The target is a DUF971 domain-containing protein from a Blastocatellia bacterium.

Target sequence: MNAHAAVRPRAIKKIGASELHILWSDGHTSIYRASYLRRHCRCALCVDEWTGRPLLAPEAIPDDLTIVSVELVGQYALHFQWSDGHSTGIYPFAQLRALCPCEQCAGASSSHAPLT

Starting antibody Fv, numbered sequentially along each chain: VH: DVQLQESGPSLVKPSQTLSLTCSVTGDSGSILEWSWIRKFPGNRLEYMGYVYFNGSASYNPSLKSRISITRDTSKNQYYLDLNSVTTEDTATYYCANLPEGYWGQGTLVTVSA VL: DIVLTQSPATLSVTPGNSVSLSCRASQSLSNGLHWYQQKSHESPRLLIKYVSTLESGIPSRFRGRGRGTRFRLSINSVETEDFGMYFCQQLYGDTYTFGGGTKLEIK

Structure prediction before any mutation:
């Protein structure tokens, strides 16, 4: 169960080349490494759309990956251009909130399925 | 960097609508909400509300019947309308983005007959 | 609304001494709390964001800490330019709120 289904971003900021900071409407701040977000891409090149099986080998994503650009998609998601040339992934805000890697959220998220 | 500048009348008569404009210049791509705050005589700060990047707004419940905050993305401006003002609405009005702490310089509005 | 109670209302200090300002919230906050300085006829100046992160350009003598409902701003070795009002502000709720402020003045 995802306890964060109703949140929205209040601020979205690229910090340096490799970090994205999001302040959420629930008061939480999430700090994401670019490589972390890239490894969680759910586009058709990264996840088989029929079976849900991962197509992306996480080891293929360098730890020093950078964010070339980030853009809003409608009122509900972000789209990234990654330094590896990948740009087909769209990340809904609910998915981003569920992916928060902080100690508090990471402990909680180990018992939850990723959002789709 | 982001710069915020308030503009509008410095004097408004009771019962009228107070209308202010916030003009945004500089790199505002990370700003998702635009807020209005006022400072009363005696240094009390009051959050009034914001408009979100999708056009929806949220207001302080104490003002909800009298306030409107809107934006014009083509002009990079957002607006405050406060209806039915009284002398108790005399304050310095600021536009701001509170998550990142960006503030305009403020504009004093006096409500007086 | 989330009430922020600042204490003391006024704090007198001799330059060179250190002080600590208190902000207490009516409910537990995550890390959504900012500290501002405001001098007469100026806009609020962000000092500390998200409880403990020092804003760029702010001297390292300023330090924020806290969790839950209790938050503090410390100023080590107060300088004459530090006198003025200090406000805490919460970003946890949908309606942001400010504390009533602490006036820092010369003893």
């Amino acid at each position: 169960m995802n306890a964060h289904a109703a949140v929205r971003p209040r601020a979205i900021k690229k910090i340096g080349a490799s970090e994205l900071h999001i302040l959420w409407s629930d008061g939480h701040t999430s700090i994401y490494r670019a490589s972390y977000l890239r490894r969680h891409c759910r586009c058709a090149l990264c996840v088989d759309e029929w079976t849900g099986r991962p197509l992306l080998a996480p080891e293929a994503i360098p730890d020093d990956l950078t964010i070339v650009s980030v853009e809003l998609v409608g009122q509900y998601a972000l789209h990234f251009q990654w330094s590896d040339g990948h740009s087909t992934g769209i990340y809904p805000f609910a998915q981003l909130r569920a992916l928060c890697p902080c100690e508090q959220c990471a402990g909680a998220s180990s018992s939850h399925a990723p959002l789709t | 960097d982001v710069q915020l500048q308030e503009s509008g009348p410095s004097l408004v008569k009771p019962s009228q609508t107070l209308s202010l404009t916030c003009s945004v210049t500089g790199d505002s791509g990370s700003i998702l909400e635009w807020s209005w705050i006022r400072k009363f005589p005696g240094n009390r700060l009051e959050y009034m509300g914001y408009v979100y990047f999708n056009g929806s707004a949220s207001y302080n419940p104490s003002l909800k019947s009298r306030i409107s905050i809107t934006r014009d993305t083509s002009k990079n401006q957002y607006y405050l309308d406060l209806n039915s003002v009284t002398t108790e609405d005399t304050a310095t009005y600021y536009c701001a983005n509170l998550p990142e702490g960006y503030w305009g310089q403020g504009t004093l509005v006096t409500v007086s007959a | 609304d989330i009430v922020l109670t600042q204490s003391p209302a006024t704090l007198s200090v001799t330059p060179g001494n250190s002080v600590s300002l208190s902000c207490r919230a009516s409910q537990s906050l995550s890390n959504g709390l900012h500290w501002y300085q405001q001098k007469s006829h100026e806009s609020p100046r962000l000092l500390i964001k998200y409880v403990s992160t020092l804003e760029s350009g702010i001297p390292s003598r300023f330090r924020g800490r806290g969790r839950g409902t209790r938050f503090r701003l410390s100023i080590n070795s107060v300088e004459t330019e530090d006198f003025g009002m200090y406000f805490c502000q919460q970003l946890y709720g949908d309606t942001y709120t400010f504390g009533g402020g602490t006036k820092l003045e010369i003893k």

All structures here are computed, and every binding verdict comes from assessing those models rather than from measurement.

## Heavy-chain L32E

Heavy-chain L32, in CDR-H1, rests against target P9, R10, A11 and I12. What happens if it becomes glutamate? Predicted affinity decreases, and no reliable pose emerges. Despite the nearby arginine, a charge probably suits this largely nonpolar contact poorly.

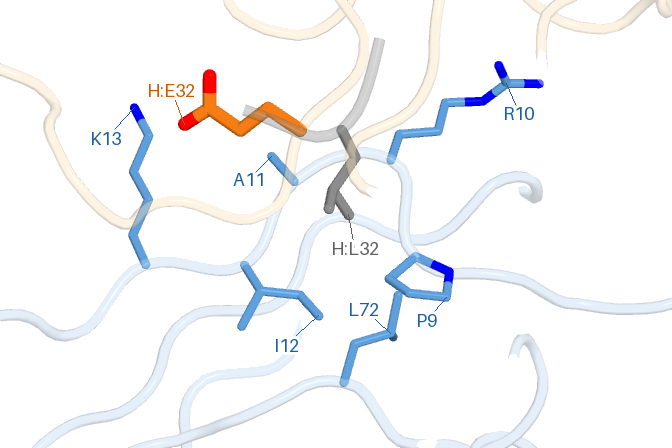
Heavy-chain L32E near target P9 to K13 and L72, with the old side chain gray, the new one orange and target residues blue. Dashes in these pictures mark polar contacts in a single prediction; the discussion ignores those that don't recur across predictions.

## Heavy-chain L32F

How does L32F, which stays hydrophobic, fare against the same target stretch? It is a poorer predicted binder, with uncertain placement. Shape seems to matter too, as the ring may not fit where leucine does.

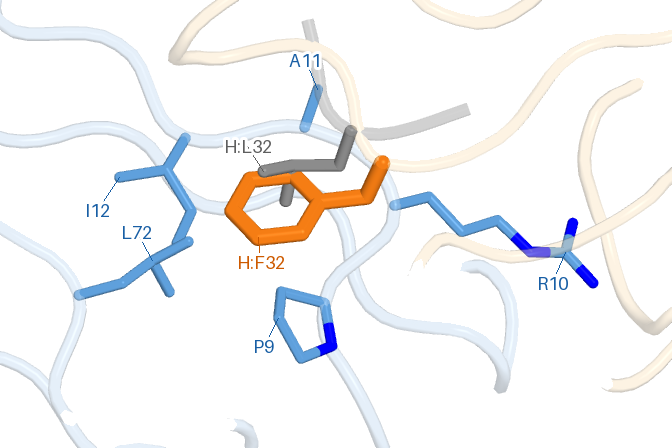
Heavy-chain L32F beside target P9 to I12 and L72.

## Heavy-chain L32R

And if arginine takes over that leucine's contact with target P9 to I12? This mutant is predicted to bind worse and has no dependable pose. Together, these substitutions suggest that the site prefers a moderately sized aliphatic group, so the leucine stays.

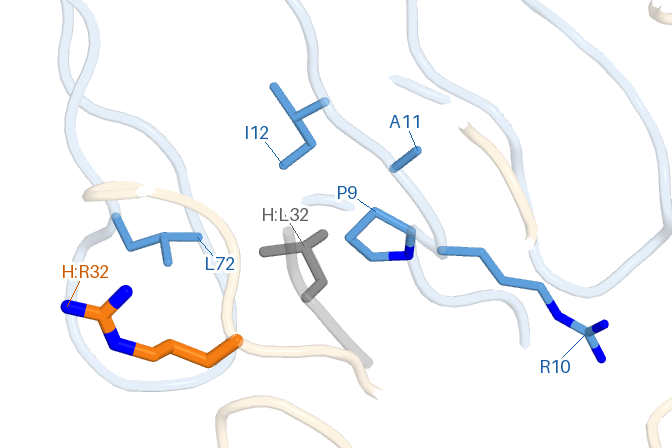
Heavy-chain L32R, laid onto the earlier pose, with target P9 to I12 and L72.

## Heavy-chain E33Y

Next along CDR-H1, heavy-chain E33 only grazes target R10. What does tyrosine do here? Predicted affinity decreases, and the complex cannot be placed with confidence. Even with little direct contact, the acid may help offset the arginine's charge.

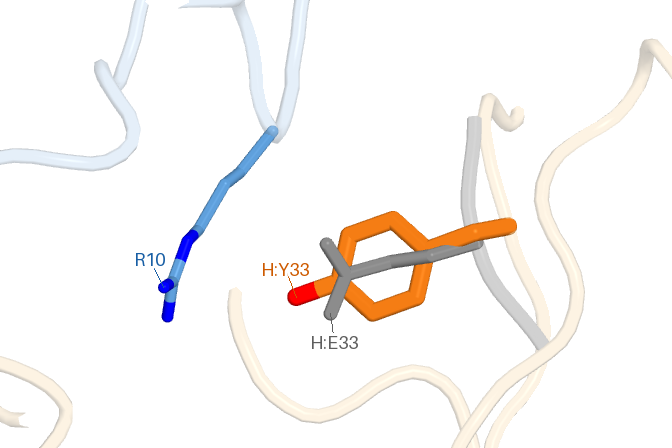
Heavy-chain E33Y, laid onto the earlier pose, near target R10.

## Light-chain N31A

Light-chain N31, in CDR-L1, brushes target G27, H28 and T29. Does trimming it to alanine matter? Predicted binding is essentially unchanged. The alanine still skims target G27, while heavy-chain F53 gains contact with target F93 and heavy-chain P99 loses target L23. The amide appears to contribute little, and the starting design remains the current lead.

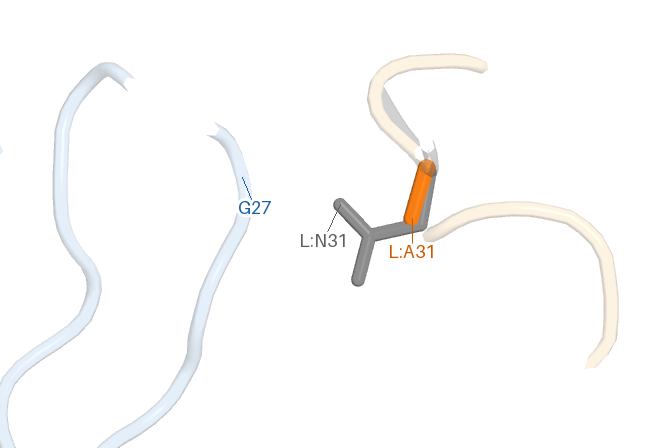
Light-chain N31A near target G27, with the old binder laid onto the new pose.

## Light-chain Y96W

In CDR-L3, light-chain Y96 lies against target R10 and hydrogen-bonds to it. What comes of using tryptophan? Predicted affinity increases, making this the current lead.

Light-chain W96 loses the hydrogen bond but contacts both R10 and L23 of the target. Heavy-chain Y50 now leans on target R10, and heavy-chain S56 hydrogen-bonds to target R8. The broader ring plausibly covers the arginine better, outweighing the lost contacts of light-chain Y50 with target L23 and light-chain D94 with target R10, the latter a salt bridge.

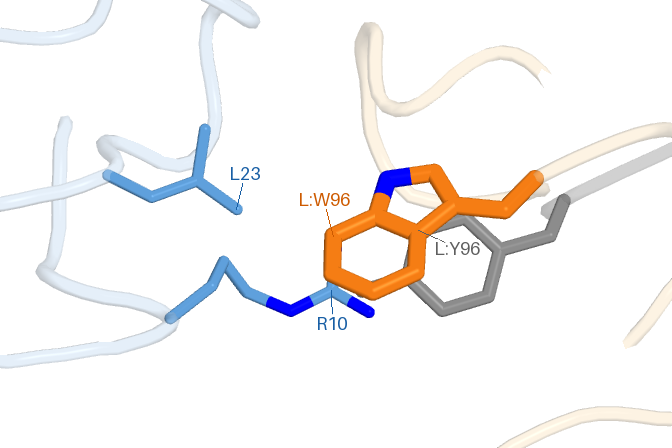
Light-chain Y96W with target R10 and L23.

## Heavy-chain Y52H

Heavy-chain Y52, in CDR-H2, sits against target R8 and P9 and hydrogen-bonds to the P9 backbone. Can histidine do the same job? The mutant is predicted to bind much worse, and its pose is unreliable. Histidine can form hydrogen bonds, but is probably too short to make this one.

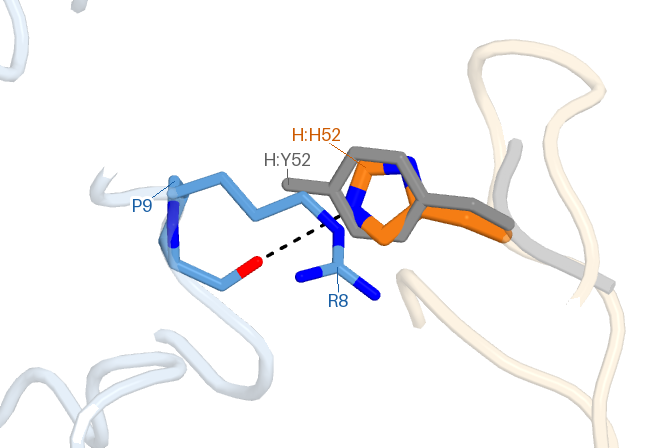
Heavy-chain Y52H beside target R8 and P9.

## Light-chain G32Y

Light-chain G32, in CDR-L1, hardly reaches target G27. What follows from placing tyrosine there? The result is a poorer predicted binder without a trustworthy pose. A large, rigid ring may crowd this edge of the interface.

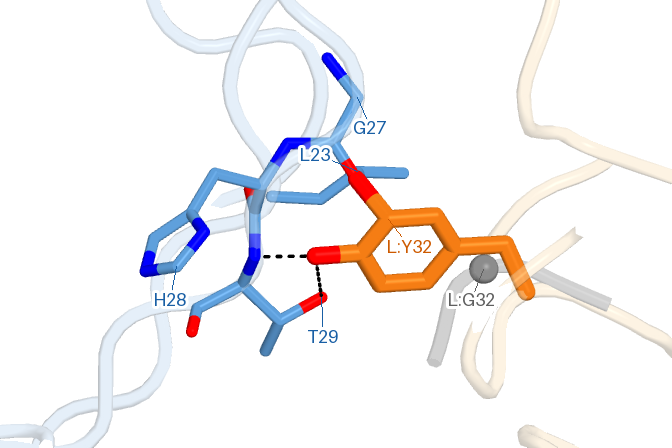
Light-chain G32Y near target L23, G27, H28 and T29.

## Light-chain Y92K

Light-chain Y92, in CDR-L3, makes only glancing contact with target S25, D26 and G27. How does lysine compare? It gives a better predicted binder, which becomes the current lead.

The lysine just skims target D26 and G27. Light-chain N31 gains contact with target T29, while heavy-chain Y50 stops packing against target R8 and heavy-chain P99 against target L23. Attraction to target D26 could help, but no salt bridge appears, and the contacts leave the gain unexplained.

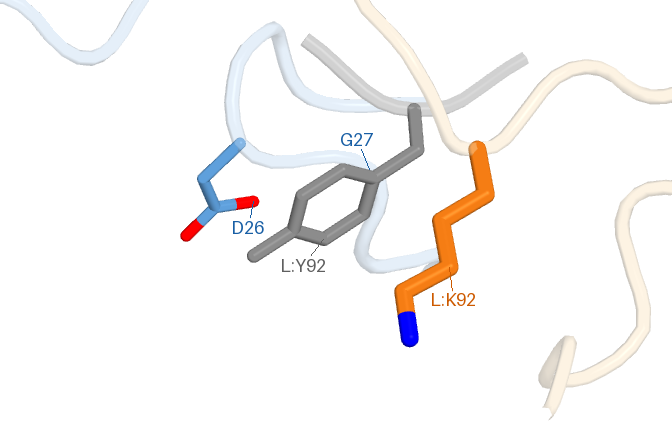
Light-chain Y92K near target D26 and G27.

## Heavy-chain Y52F

Heavy-chain Y52 still contacts target R8 and P9 and bonds to the P9 backbone. What if only its hydroxyl is removed? Predicted affinity decreases sharply, and no convincing pose remains. Taken with the histidine mutant, this suggests that the site needs a hydrogen-bond donor at tyrosine's full reach.

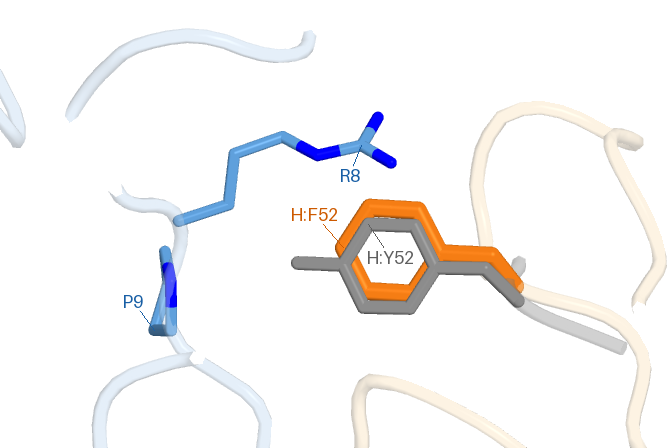
Heavy-chain Y52F beside target R8 and P9.

## Heavy-chain S30L

Heavy-chain S30, in CDR-H1, has no consistent contact with the target. Does leucine change anything? The mutant is predicted to bind better and takes over as the current lead. Heavy-chain L30 settles against target I12, V70, E71 and L72, although light-chain N31 loses target T29. It likely helps by burying a mostly hydrophobic patch that serine left uncovered.

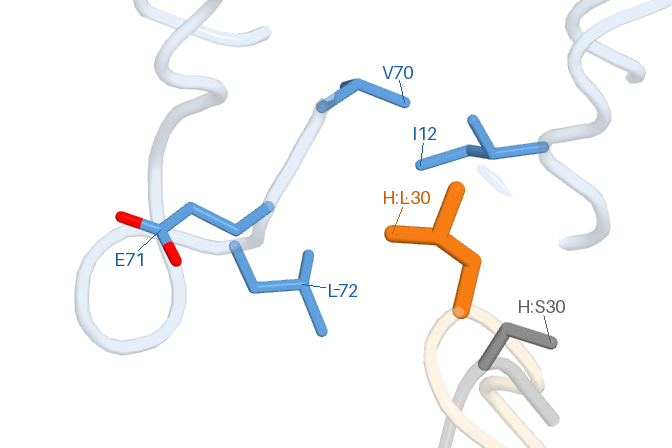
Heavy-chain S30L with target I12, V70, E71 and L72.

## Heavy-chain Y50K

Heavy-chain Y50, in CDR-H2, hydrogen-bonds to target R8 and rests on target R10. How is lysine received there? It yields a far poorer predicted binder, with no settled pose. Losing the ring and hydroxyl while adding positive charge beside two arginines is the likely cause.

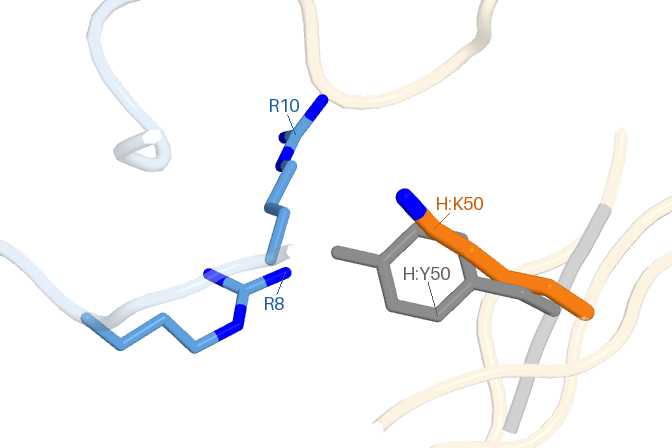
Heavy-chain Y50K near target R8 and R10.

## Heavy-chain S28T, F53I and N54D with light-chain G32L

In CDR-H2, heavy-chain F53 contacts target L72 and Q75, and heavy-chain N54 grazes target R8 and Q75. Heavy-chain S28 and light-chain G32 make no lasting contact. What do these substitutions do together? Predicted affinity increases, and all are carried into the current lead.

Heavy-chain D54 forms a salt bridge with target R8 and touches Q75. Heavy-chain I53 gives up target L72 but keeps Q75, adding a hydrogen bond through its own backbone. Light-chain L32 reaches target L23, perhaps fitting where tyrosine was too bulky, while heavy-chain T28 remains out of contact. The charge pairing and hydrophobic packing are plausible contributors, but no single substitution can be credited.

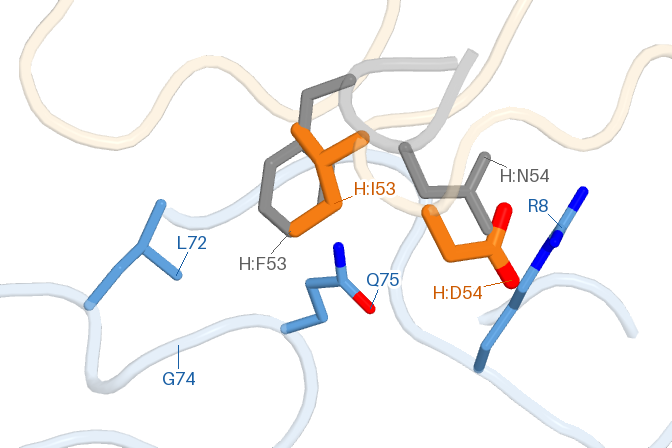
Heavy-chain F53I and N54D with target R8, L72, G74 and Q75.

## Heavy-chain I31V with light-chain L29V, S30G and W96Y

Heavy-chain I31 brushes target L72, light-chain L29 and S30 have no regular target contact, and light-chain W96 lies on target R10. What happens when all become smaller? The combination is predicted to bind worse and is set aside.

Light-chain Y96 still contacts target R10, the other new residues make no steady contact, and light-chain K92 gains a hydrogen bond to the target G27 backbone. Losing tryptophan fits the earlier preference for it, though the other substitutions may share responsibility.

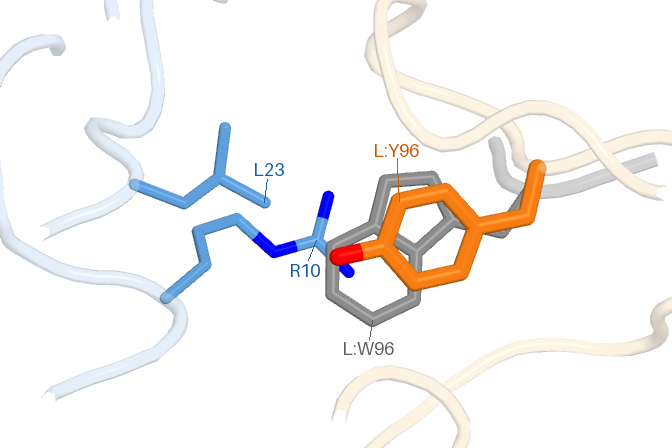
Light-chain W96Y with target R10 and L23.

## Heavy-chain D54P

Heavy-chain D54 pairs with target R8 and touches Q75. What does proline bring to this loop? Predicted affinity decreases steeply.

The proline contacts target L72 and Q75, and the pose shifts. On the heavy chain, L30 and L32 gain backbone hydrogen bonds to target I12 and R10 respectively, and E33 pairs with target R8. However, heavy-chain L30 loses target V70 and E71, and heavy-chain L32 loses target A11. Both the missing acid and proline's backbone restraint could be responsible.

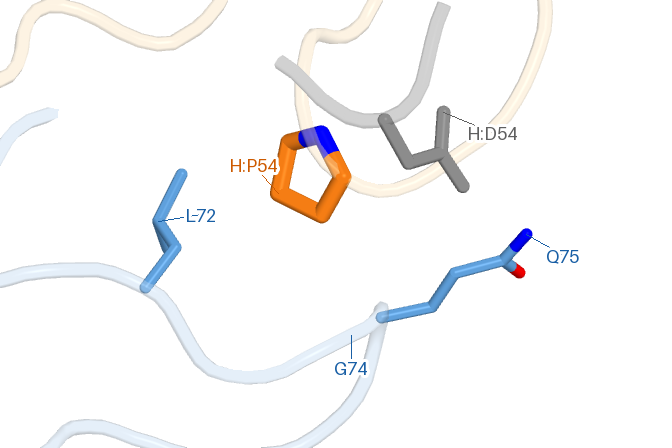
Heavy-chain D54P near target L72, G74 and Q75, with the old binder laid onto the new pose.

## Heavy-chain E33F

In the current lead, heavy-chain E33 lies against target R10 and forms a salt bridge with it. How does phenylalanine fare? This mutant is predicted to bind far worse.

The ring still touches target R10, but the salt bridge is gone. Heavy-chain Y47 and Y50 also lose their interactions with that arginine, and heavy-chain I53 loses its bond to target Q75. New contacts from light-chain Y50 to target L23 and the light-chain L91 backbone to target R10 apparently cannot compensate. As with tyrosine, an aromatic ring seems a poor replacement for this acid.

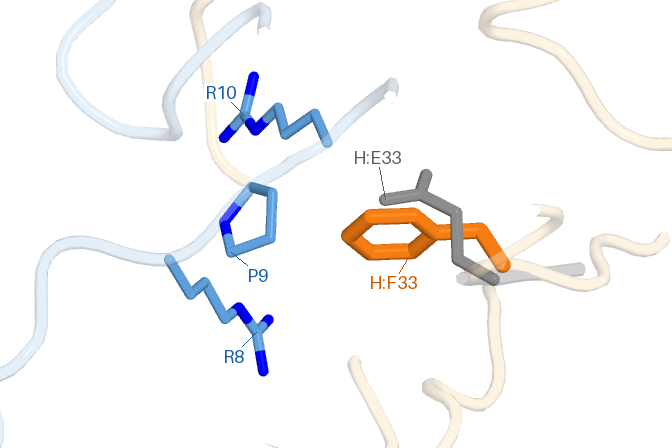
Heavy-chain E33F with target R8, P9 and R10.

## What this target wants

The best design overall carries heavy-chain S28T, S30L, F53I and N54D with light-chain G32L, Y92K and Y96W. It is a far better predicted binder than the start, with a confidently modelled interface.

Final sequence: VH: DVQLQESGPSLVKPSQTLSLTCSVTGDTGLILEWSWIRKFPGNRLEYMGYVYIDGSASYNPSLKSRISITRDTSKNQYYLDLNSVTTEDTATYYCANLPEGYWGQGTLVTVSA VL: DIVLTQSPATLSVTPGNSVSLSCRASQSLSNLLHWYQQKSHESPRLLIKYVSTLESGIPSRFRGRGRGTRFRLSINSVETEDFGMYFCQQLKGDTWTFGGGTKLEIK

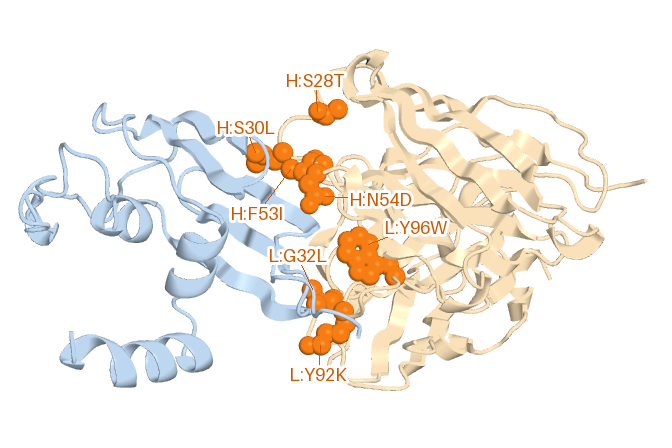
The final complex, with the target pale blue, the binder pale orange and side chains that differ from the start as orange spheres.

The predictions favor surrounding the target's R8 and R10 with acids and aromatic rings. Target R10 is served by heavy-chain E33 and Y50 and light-chain D94 and W96, and target R8 by heavy-chain Y50, Y52, S56 and D54. Heavy-chain Y52 appears to need its hydroxyl for the target P9 backbone. Heavy-chain E100 pairs with target K13, though it is never varied.

The neighboring nonpolar surface favors leucines: heavy-chain L30 and L32 over target P9 to I12 and V70 to L72, and, less certainly, light-chain L32 on target L23. On the heavy chain, the models argue against charge or a bulky ring at 32, aromatics at 33, lysine at 50, histidine or phenylalanine at 52 and proline at 54. On the light chain, they favor lysine over tyrosine at 92 and disfavor tyrosine at 32.